# Nanobody design against the PTS mannitol transporter subunit IIA

The target is the bacterial PTS mannitol transporter subunit IIA.

Target sequence: MLKNLLNTEVVQVVEQVKDWREAVAISCRPLIENGSIEPRYVDAIYHSHDTIGPYYVVGPGIAMPHARPEEGANKLSLALTLIPSGVNFDADENDPVKLLIVLAATDSTSHIEAISQLAKLFDNEKDIQAILTAKTTQDILSVIARY

Starting nanobody, numbered sequentially along the chain: QVQLQESGGGLVQAGGSLRLSCAASGGIFVRLIRAWFRQAPGKAREFAAGITKNPGGTDYEDSVKGRFTISRDNAKNTMYLQMNSLKPEDTAVYYCAAGLSAPFLDRGQEGQYLYWGKGTQVTVSS

Co-folded model of the target and the binder:
């Protein structure tokens, strides 16, 4: 269930950030602090972005930063960050990005399962818009509670 | 829910050409159409071609390299596979796939793809 992975500890609203690197770093920070990922997981995301571009920008305004399990994922985890001001990720028509959902999984099976749970949310346009226009973390958590 | 629809398959003589299309609709992930797979009768489904949104972002299985060209039209949420110099061994059902793949798709696994088309038959006669 998605609500088991996205709780108050890992859901945040950040009014603005300097750039996409800061957006990723801020989004990953709760997971680093609780031991779910190592700092090198962030470095892996940066390296891949620099090498092949913003591969994890998945739709208009929405990014799912992630790296391979062996690049510093310690347990299956998610973090959600809403940035109402938006930030450009060099993602053309998908910019500006306002919603980041960091995904970390320890193996391919957990990775696929986490993505499948997120797909249910992402396939619900009404709920995604509710999150994208949310004002508080509680607004976001209220949507997540249905998943 | 995201739906993928292939079209453009059919019967063609060896040496001929076909252009497959994959149109995506029904969700925000329509822009993640990234790969073509194919499945010949009695065989496992295999990667044929993939595309990402960066320089050098195309890749091809060795047996189709130089003959197939993958492309995308982001405005139409449509991915294409131009297949030239077709051979009888290219006979297969061709599937398009979309997903949140790892940074590079050239050795992507089926498990990385959340959405699949129903497939389109390509038959190459000698």
């Amino acid at each position: 269930m998605l609500k088991n992975l996205l709780n108050t500890e890992v859901v945040q609203v950040v009014e603005q950030v300097k750039d996409w690197r800061e957006a990723v770093a801020i989004s990953c920070r709760p997971l680093i602090e609780n031991g779910s990922i190592e700092p090198r997981y962030v470095d892996a995301i940066y390296h891949s972005h620099d090498t092949i571009g913003p591969y994890y920008v998945v739709g208009p305004g929405i990014a799912m930063p992630h790296a391979r399990p062996e690049e510093g994922a310690n347990k299956l985890s998610l973090a959600l960050t809403l940035i109402p001001s938006g930030v450009n990720f060099d993602a053309d028509e998908n910019d500006p990005v306002k919603l980041l959902i960091v995904l970390a999984a320890t193996d391919s099976t957990s990775h696929i399962e986490a993505i499948s749970q997120l797909a249910k949310l992402f396939d619900n346009e009404k709920d995604i818009q509710a999150i994208l226009t949310a004002k508080t973390t509680q607004d976001i958590l209220s949507v997540i509670a249905r998943y | 829910q995201v739906q993928l629809q292939e079209s453009g398959g059919g019967l063609v003589q060896a040496g001929g050409s076909l252009r497959l299309s994959c149109a995506a609709s029904g969700g925000i992930f329509v822009r993640l159409i990234r790969a073509w797979f194919r499945q010949a009768p009695g065989k496992a489904r295999e990667f044929a071609a993939g595309i990402t949104k960066n320089p050098g972002g195309t890749d091809y299985e060795d047996s189709v390299k130089g003959r197939f060209t993958i492309s995308r039209d982001n405005a139409k949420n449509t991915m294409y596979l131009q297949m030239n110099s077709l051979k009888p061994e290219d006979t297969a059902v061709y599937y398009c796939a979309a997903g949140l793949s790892a940074p590079f798709l050239d050795r992507g696994q089926e498990g990385q793809y959340l959405y699949w088309g129903k497939g389109t038959q390509v038959t190459v006669s000698s």

All structures and effects come from comparing predicted complexes, and none is measured.

## 1. S101L and P103I

In the binder's CDR3, Ser101 grazes target Tyr55 and His66, while Pro103 rests on target Ile52 and Tyr55. With S101L and P103I, predicted affinity rises, and this variant becomes the parent sequence. Leu101 reaches target His66, Leu103, His111 and Ile115, probably covering nonpolar surface that serine leaves exposed. Ile103 keeps target Ile52, and binder Ala102 takes over Tyr55.

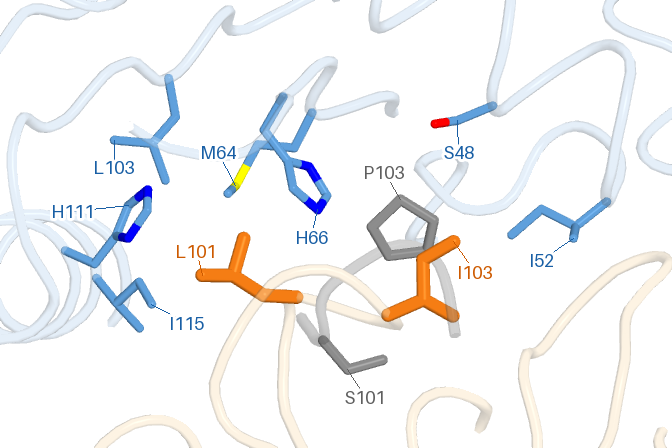
S101L and P103I near target Ile52, His66, His111 and Ile115, with old side chains gray, new ones orange and target residues blue. These views use one predicted model apiece and draw its polar contacts as dashes; the text counts only contacts that most of the models share.

## 2. R31N, K53G and N54A

Arg31 in CDR1 forms a salt bridge with target Glu93; in CDR2, Lys53 has no steady partner and Asn54 brushes target Ile52. The variant ranks worse. The pose shifts, Asn31 hydrogen-bonds to the backbone of target Val57, Ala54 meets Ile52, and binder Leu100 leaves target Val58. The new contacts may compensate poorly for those lost.

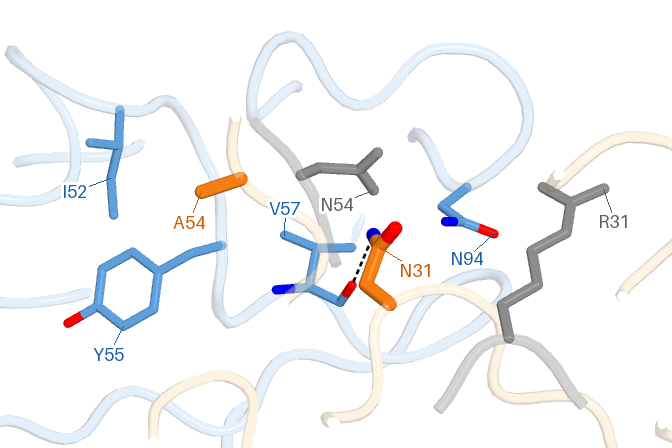
R31N and N54A near target Ile52 and Val57, with the old binder overlaid on the new pose.

## 3. F29W and L101V

Phe29 in CDR1 lies against target Phe122, and Leu101 occupies the patch around target Ile115. These mutations are predicted to destabilize the complex. In a shifted pose, Trp29 adds target Gly59 and Pro60, but Val101 retains only His66, and binder Leu100 loses target Val58. Weaker CDR3 packing plausibly outweighs the larger ring's reach.

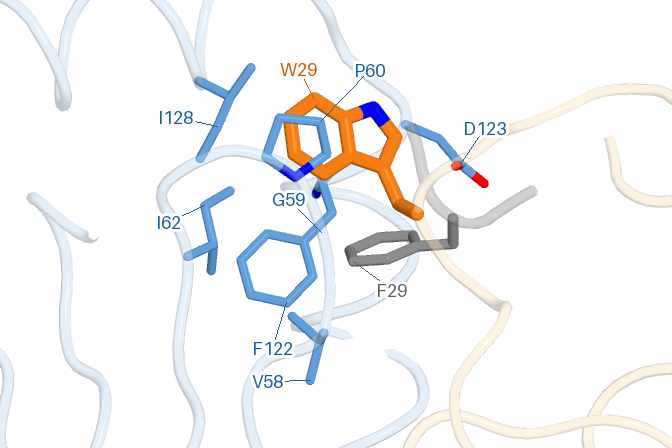
F29W beside target Gly59, Pro60 and Phe122.

## 4. I28L and F29L

Ile28 in CDR1 skims the target's Val58–Ile62 loop and Phe122, the partner of binder Phe29. The ranking is essentially unchanged, and the parent sequence stays. Leu28 remains peripheral and Leu29 still meets target Phe122, suggesting that this contact does not require an aromatic ring.

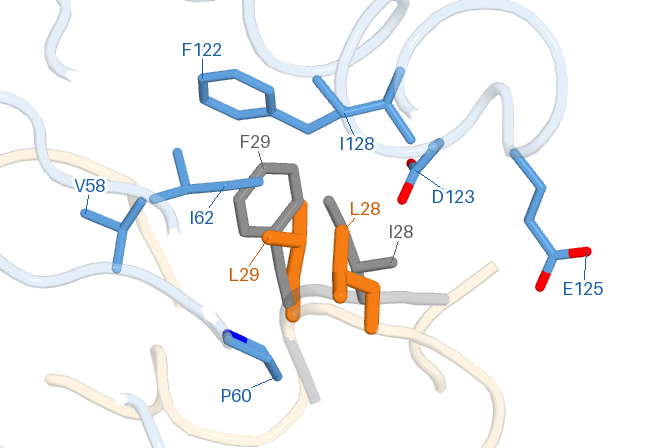
I28L and F29L near target Pro60 and Phe122.

## 5. F29Q, G56L and F104R

Phe29 contacts target Phe122, and Gly56 in CDR2 grazes target Ile52. Phe104 in CDR3 lies on target Tyr55 and Arg68, hydrogen-bonding to the latter through its backbone. The predicted effect is negative. Gln29 keeps Phe122, Leu56 finds no partner, and Arg104 hardly reaches Arg68, possibly because like charges repel. Binder Leu32 and Leu100 also lose target Val58.

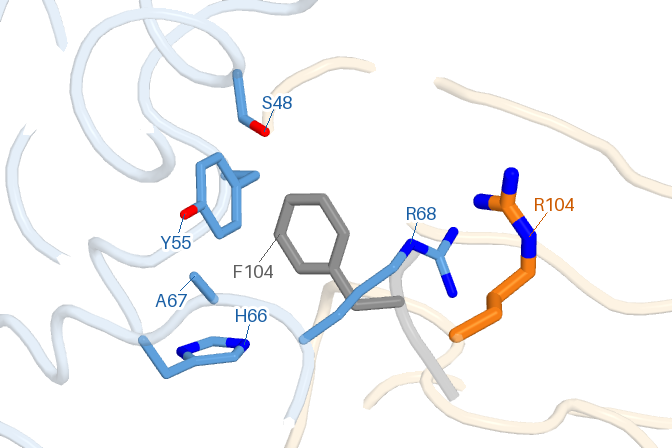
F104R near target Tyr55 and Arg68.

## 6. R31P, P55Y and G56V

Arg31 pairs with target Glu93, while Pro55 and Gly56 in CDR2 sit at the edge of target Ile52. Predicted affinity falls. Tyr55 settles against Ile52, but Pro31 and Val56 make no lasting contact, and binder Phe104 loses its backbone hydrogen bond. Proline offers neither charge nor a hydrogen-bond donor, which may matter at position 31.

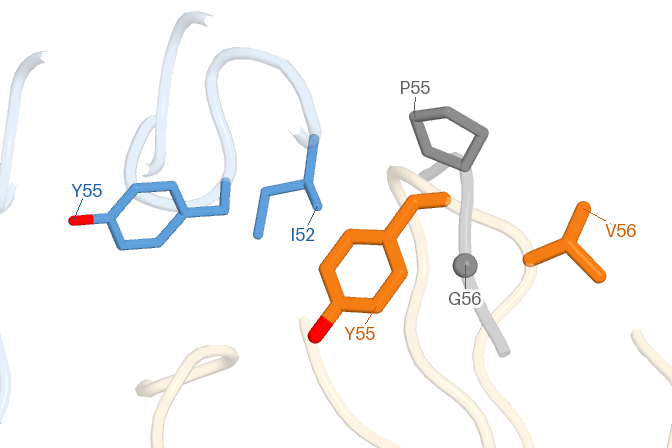
P55Y and G56V near target Ile52 and Tyr55, with the old binder overlaid on the new pose.

## 7. R31N, L105M and Q109D

Arg31 holds target Glu93; in CDR3, Leu105 contacts target His111 and Gln109 brushes target Ser108 and Ile112. Little change in affinity is predicted, so the parent sequence is retained. Asn31 and Asp109 have no steady partners, and Met105 moves to Ile112. Binder Lys53 now forms the salt bridge with Glu93, perhaps covering for the missing arginine.

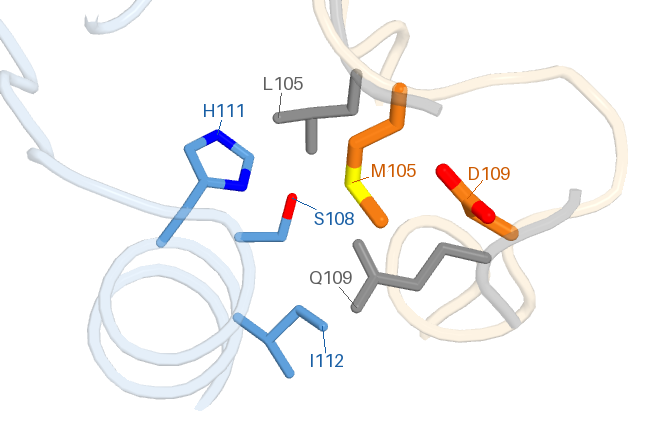
L105M and Q109D near target Ser108, His111 and Ile112.

## 8. F29H, L32F and R34S

Within CDR1, Phe29 rests on target Phe122, Leu32 rests on target Val58, and Arg34 grazes target Tyr55. The combination is expected to hurt. His29 leaves Phe122, and neither Phe32 nor Ser34 engages the target. Loss of the loop's hydrophobic anchors is the likely cost.

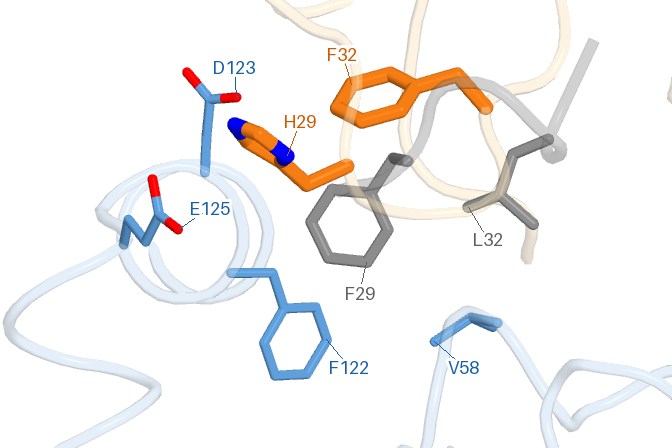
F29H and L32F near target Val58 and Phe122.

## 9. I28Y, L101F and F104L

Ile28 skims the loop around target Pro60, Leu101 covers the His66–Ile115 patch, and Phe104 contacts target Tyr55 and Arg68. This variant ranks worse. Tyr28 hydrogen-bonds to the backbone of target Pro60 and meets Ile62, Phe101 trades target His111 for Met64, and Leu104 keeps Tyr55 and the backbone bond. The contacts do not clearly explain the decline.

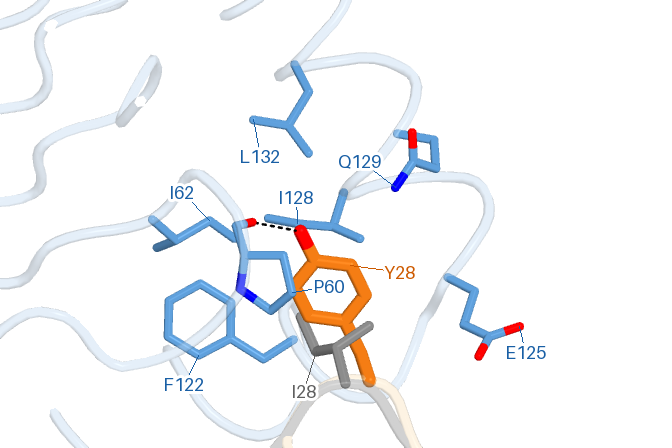
I28Y near target Pro60, Ile62 and Phe122.

## 10. F29L, N54A and Q109D

Phe29 sits on target Phe122, whereas Asn54 and Gln109 lie only loosely against target Ile52 and Ser108, respectively. Predicted affinity falls. Leu29 adds target Ala119, Ala54 stays peripheral, and Asp109 hydrogen-bonds to Ser108. Binder Leu100 again leaves target Val58, a possible cause that cannot be assigned to any one mutation.

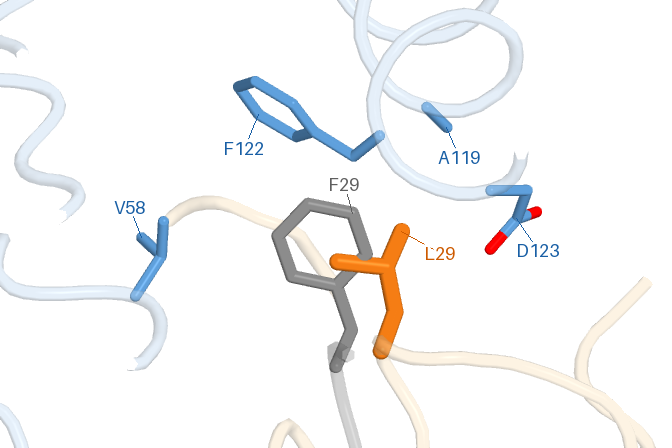
F29L beside target Ala119 and Phe122.

## 11. I28L, P55M and L101F

Ile28 and Pro55 make glancing contacts near target Pro60 and Ile52, while Leu101 is seated against target His66, Leu103, His111 and Ile115. The mutations are predicted to destabilize the complex. Leu28 stays marginal and Met55 finds no partner. Phe101 reaches target Met64 as binder Leu100 loses it, suggesting that the ring crowds its neighbor.

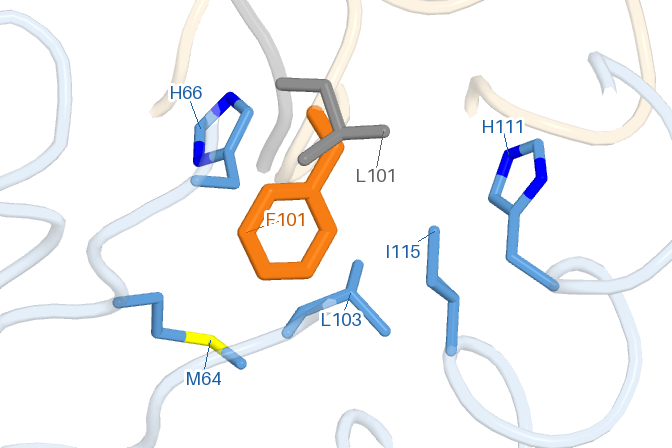
L101F among target Met64, His66, Leu103 and Ile115.

## 12. R31W and F104Y

Arg31 pairs with target Glu93, and Phe104 lies on target Tyr55 and Arg68. The result ranks worse. Trp31 makes no steady contact, and in a shifted pose Tyr104 sits on target Arg68 and Pro69. Binder positions 102 and 104 both release target Tyr55, which may compound the uncompensated loss of the salt bridge.

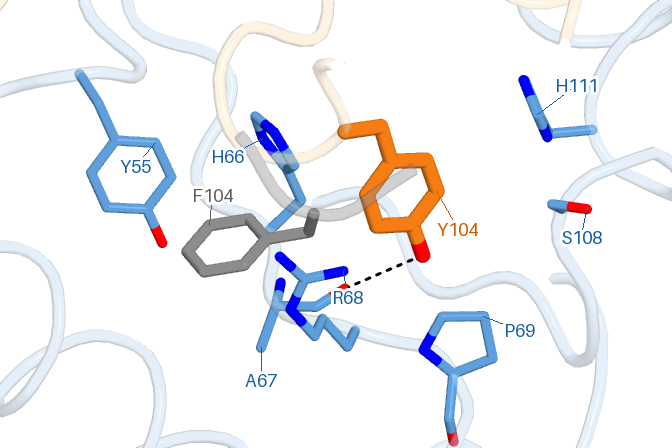
F104Y near target Tyr55, Arg68 and Pro69.

## 13. F29L, A102L and Q109D

Phe29 contacts target Phe122, Ala102 in CDR3 contacts target Tyr55, and Gln109 grazes target Ser108 and Ile112. The predicted effect is positive, giving a new parent sequence. The pose shifts: Leu29 spans target Val58 and Phe122, Asp109 has no partner, and Leu102 takes target His66 and Ile115 as binder Leu101 withdraws. Since F29L and Q109D also occur together in variant 10, A102L is the likeliest contributor, although it is not tested alone.

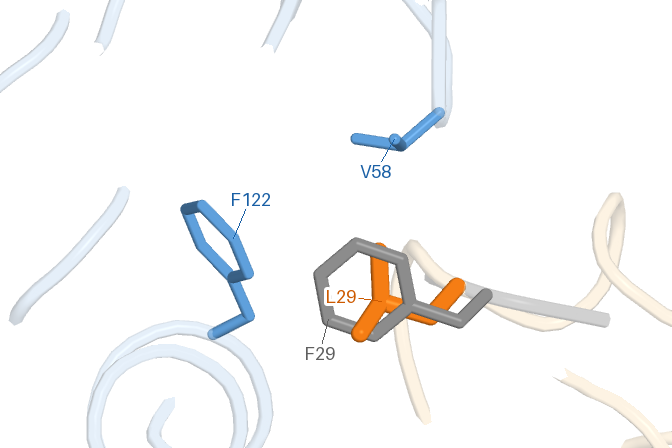
F29L beside target Val58 and Phe122.

## 14. R31N, L101P and L105M

Arg31 now engages target Pro60, Glu93 and Asn94. Leu101 only brushes target Tyr55 and His66, and Leu105 rests on target Ser108 and Ile112. Predicted affinity rises, and all three mutations are carried forward.

Asn31 hydrogen-bonds to the backbone of target Tyr55 and Val57, and the main chains of binder Val30 and Asn31 pair with that of target Val58. Pro101 lies on Val58, binder Ile103 gains a backbone bond to target His66, and Met105 disengages. This network probably repays the lost salt bridge. Earlier R31N variants bring no gain, so its value appears to depend on the pose and the accompanying mutations.

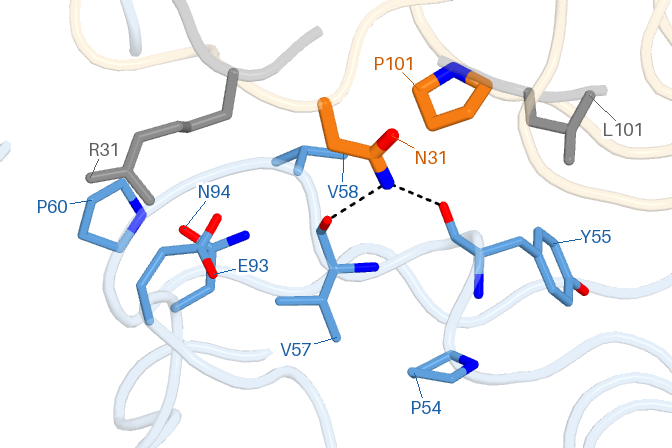
R31N and L101P near target Tyr55, Val57 and Val58.

## 15. V30I, F104E and Y115F

Val30 pairs with the backbone of target Val58, and Phe104 nestles among target His66, Arg68, Pro69, Ala105, Ser108 and His111. Tyr115 in CDR3 hydrogen-bonds to target Asp123. This set is expected to hurt. Ile30 keeps its backbone bond, but Glu104 retains only Arg68 and approaches the like charge of target Glu70, while Phe115 lacks the hydroxyl that bonds to Asp123. Either loss could account for the result.

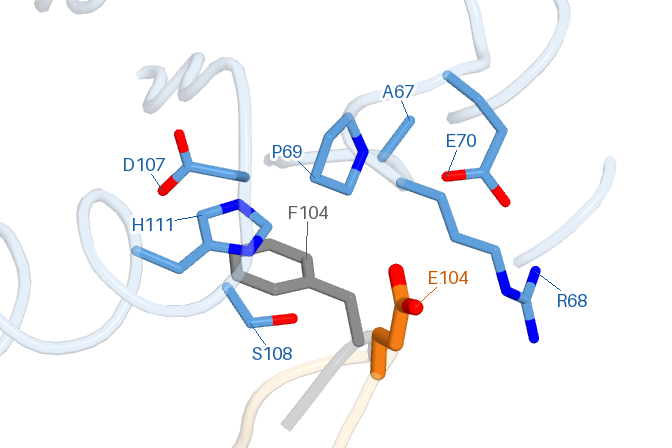
F104E near target Arg68, Pro69 and Glu70.

## 16. L29I, P55Y and I103E

Leu29 spans target Val58 and Phe122, Pro55 rests on target Ile52, and Ile103 sits among target Ile52, Tyr55, His66, Ala67 and Arg68. Predicted affinity falls sharply. Ile29 keeps its partners and binder Tyr55 extends its contacts. Glu103 hydrogen-bonds to target Ser48 and Tyr55 but gives up nonpolar packing, and binder Leu102 loses target His66 and His111. Burying a carboxylate at this largely hydrophobic site is probably the main penalty.

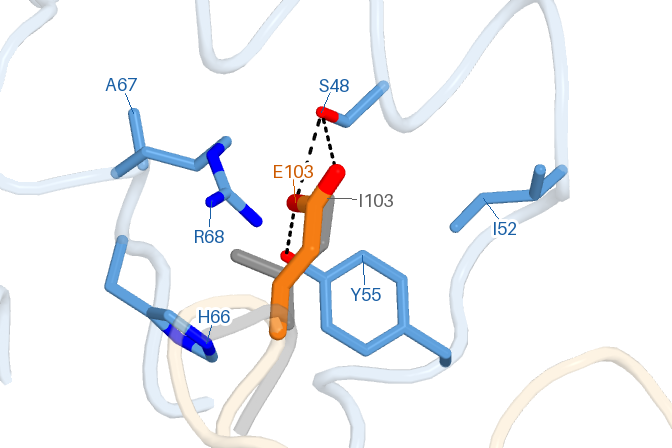
I103E among target Ser48, Ile52, Tyr55 and Arg68.

## 17. I33D, T52G and N54A

Ile33 in CDR1 and Thr52 in CDR2 have no steady target partners, while Asn54 touches target Ile52 and hydrogen-bonds to its backbone. The variant ranks better and becomes the parent sequence. Ala54 now rests on target Tyr55, Asp33 and Gly52 stay out of contact, and binder Pro55 leaves target Ile52. These contacts leave the gain unexplained, though altered loop conformation is a possibility.

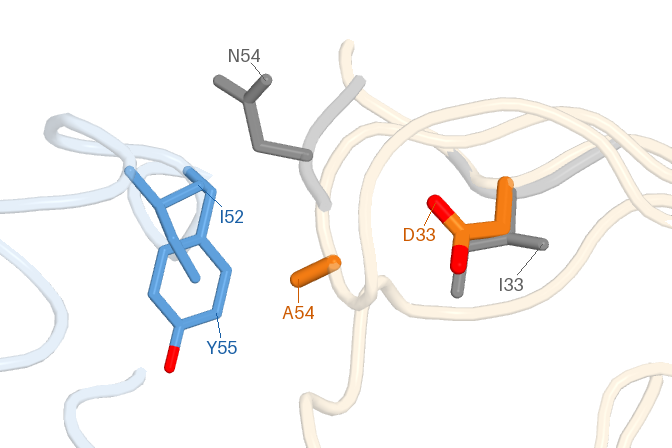
N54A and I33D near target Ile52 and Tyr55, with the old binder overlaid on the new pose.

## The best design

Variant 17 is the best overall, ranking far better than the starting nanobody, with a confidently predicted interface. It combines I33D, T52G and N54A with the inherited F29L, R31N, S101P, A102L, P103I, L105M and Q109D.

Final sequence: QVQLQESGGGLVQAGGSLRLSCAASGGILVNLDRAWFRQAPGKAREFAAGIGKAPGGTDYEDSVKGRFTISRDNAKNTMYLQMNSLKPEDTAVYYCAAGLPLIFMDRGDEGQYLYWGKGTQVTVSS

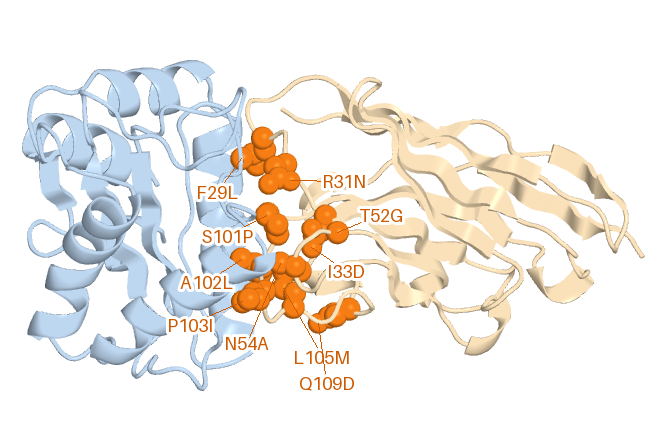
The final complex, with the target pale blue, the binder pale orange and side chains that differ from the start as orange spheres.

## What the predictions favor

The predictions favor a hydrophobic CDR3 core. Binder Leu100, Pro101 and Leu102 cover target Tyr55, Val58, Met64, His66 and Ile115. Position 103 suits an aliphatic residue between target Ile52 and Arg68, and position 104 suits phenylalanine beside target Pro69 and His111. Binder Leu114 adds packing on target Ile115 and Ala119, and Tyr115 supplies a hydroxyl to target Asp123.

In CDR1, nonpolar residues at 28 and 29 cover target Phe122. In the final pose, binder Val30 and Asn31 hydrogen-bond along the target's Tyr55–Val58 backbone, replacing the salt bridge to Glu93.

The modelled results argue against charge at binder positions 103 and 104, polar residues at 29, phenylalanine at 101, and proline or tryptophan at 31. Because every variant combines mutations, these preferences remain inferences.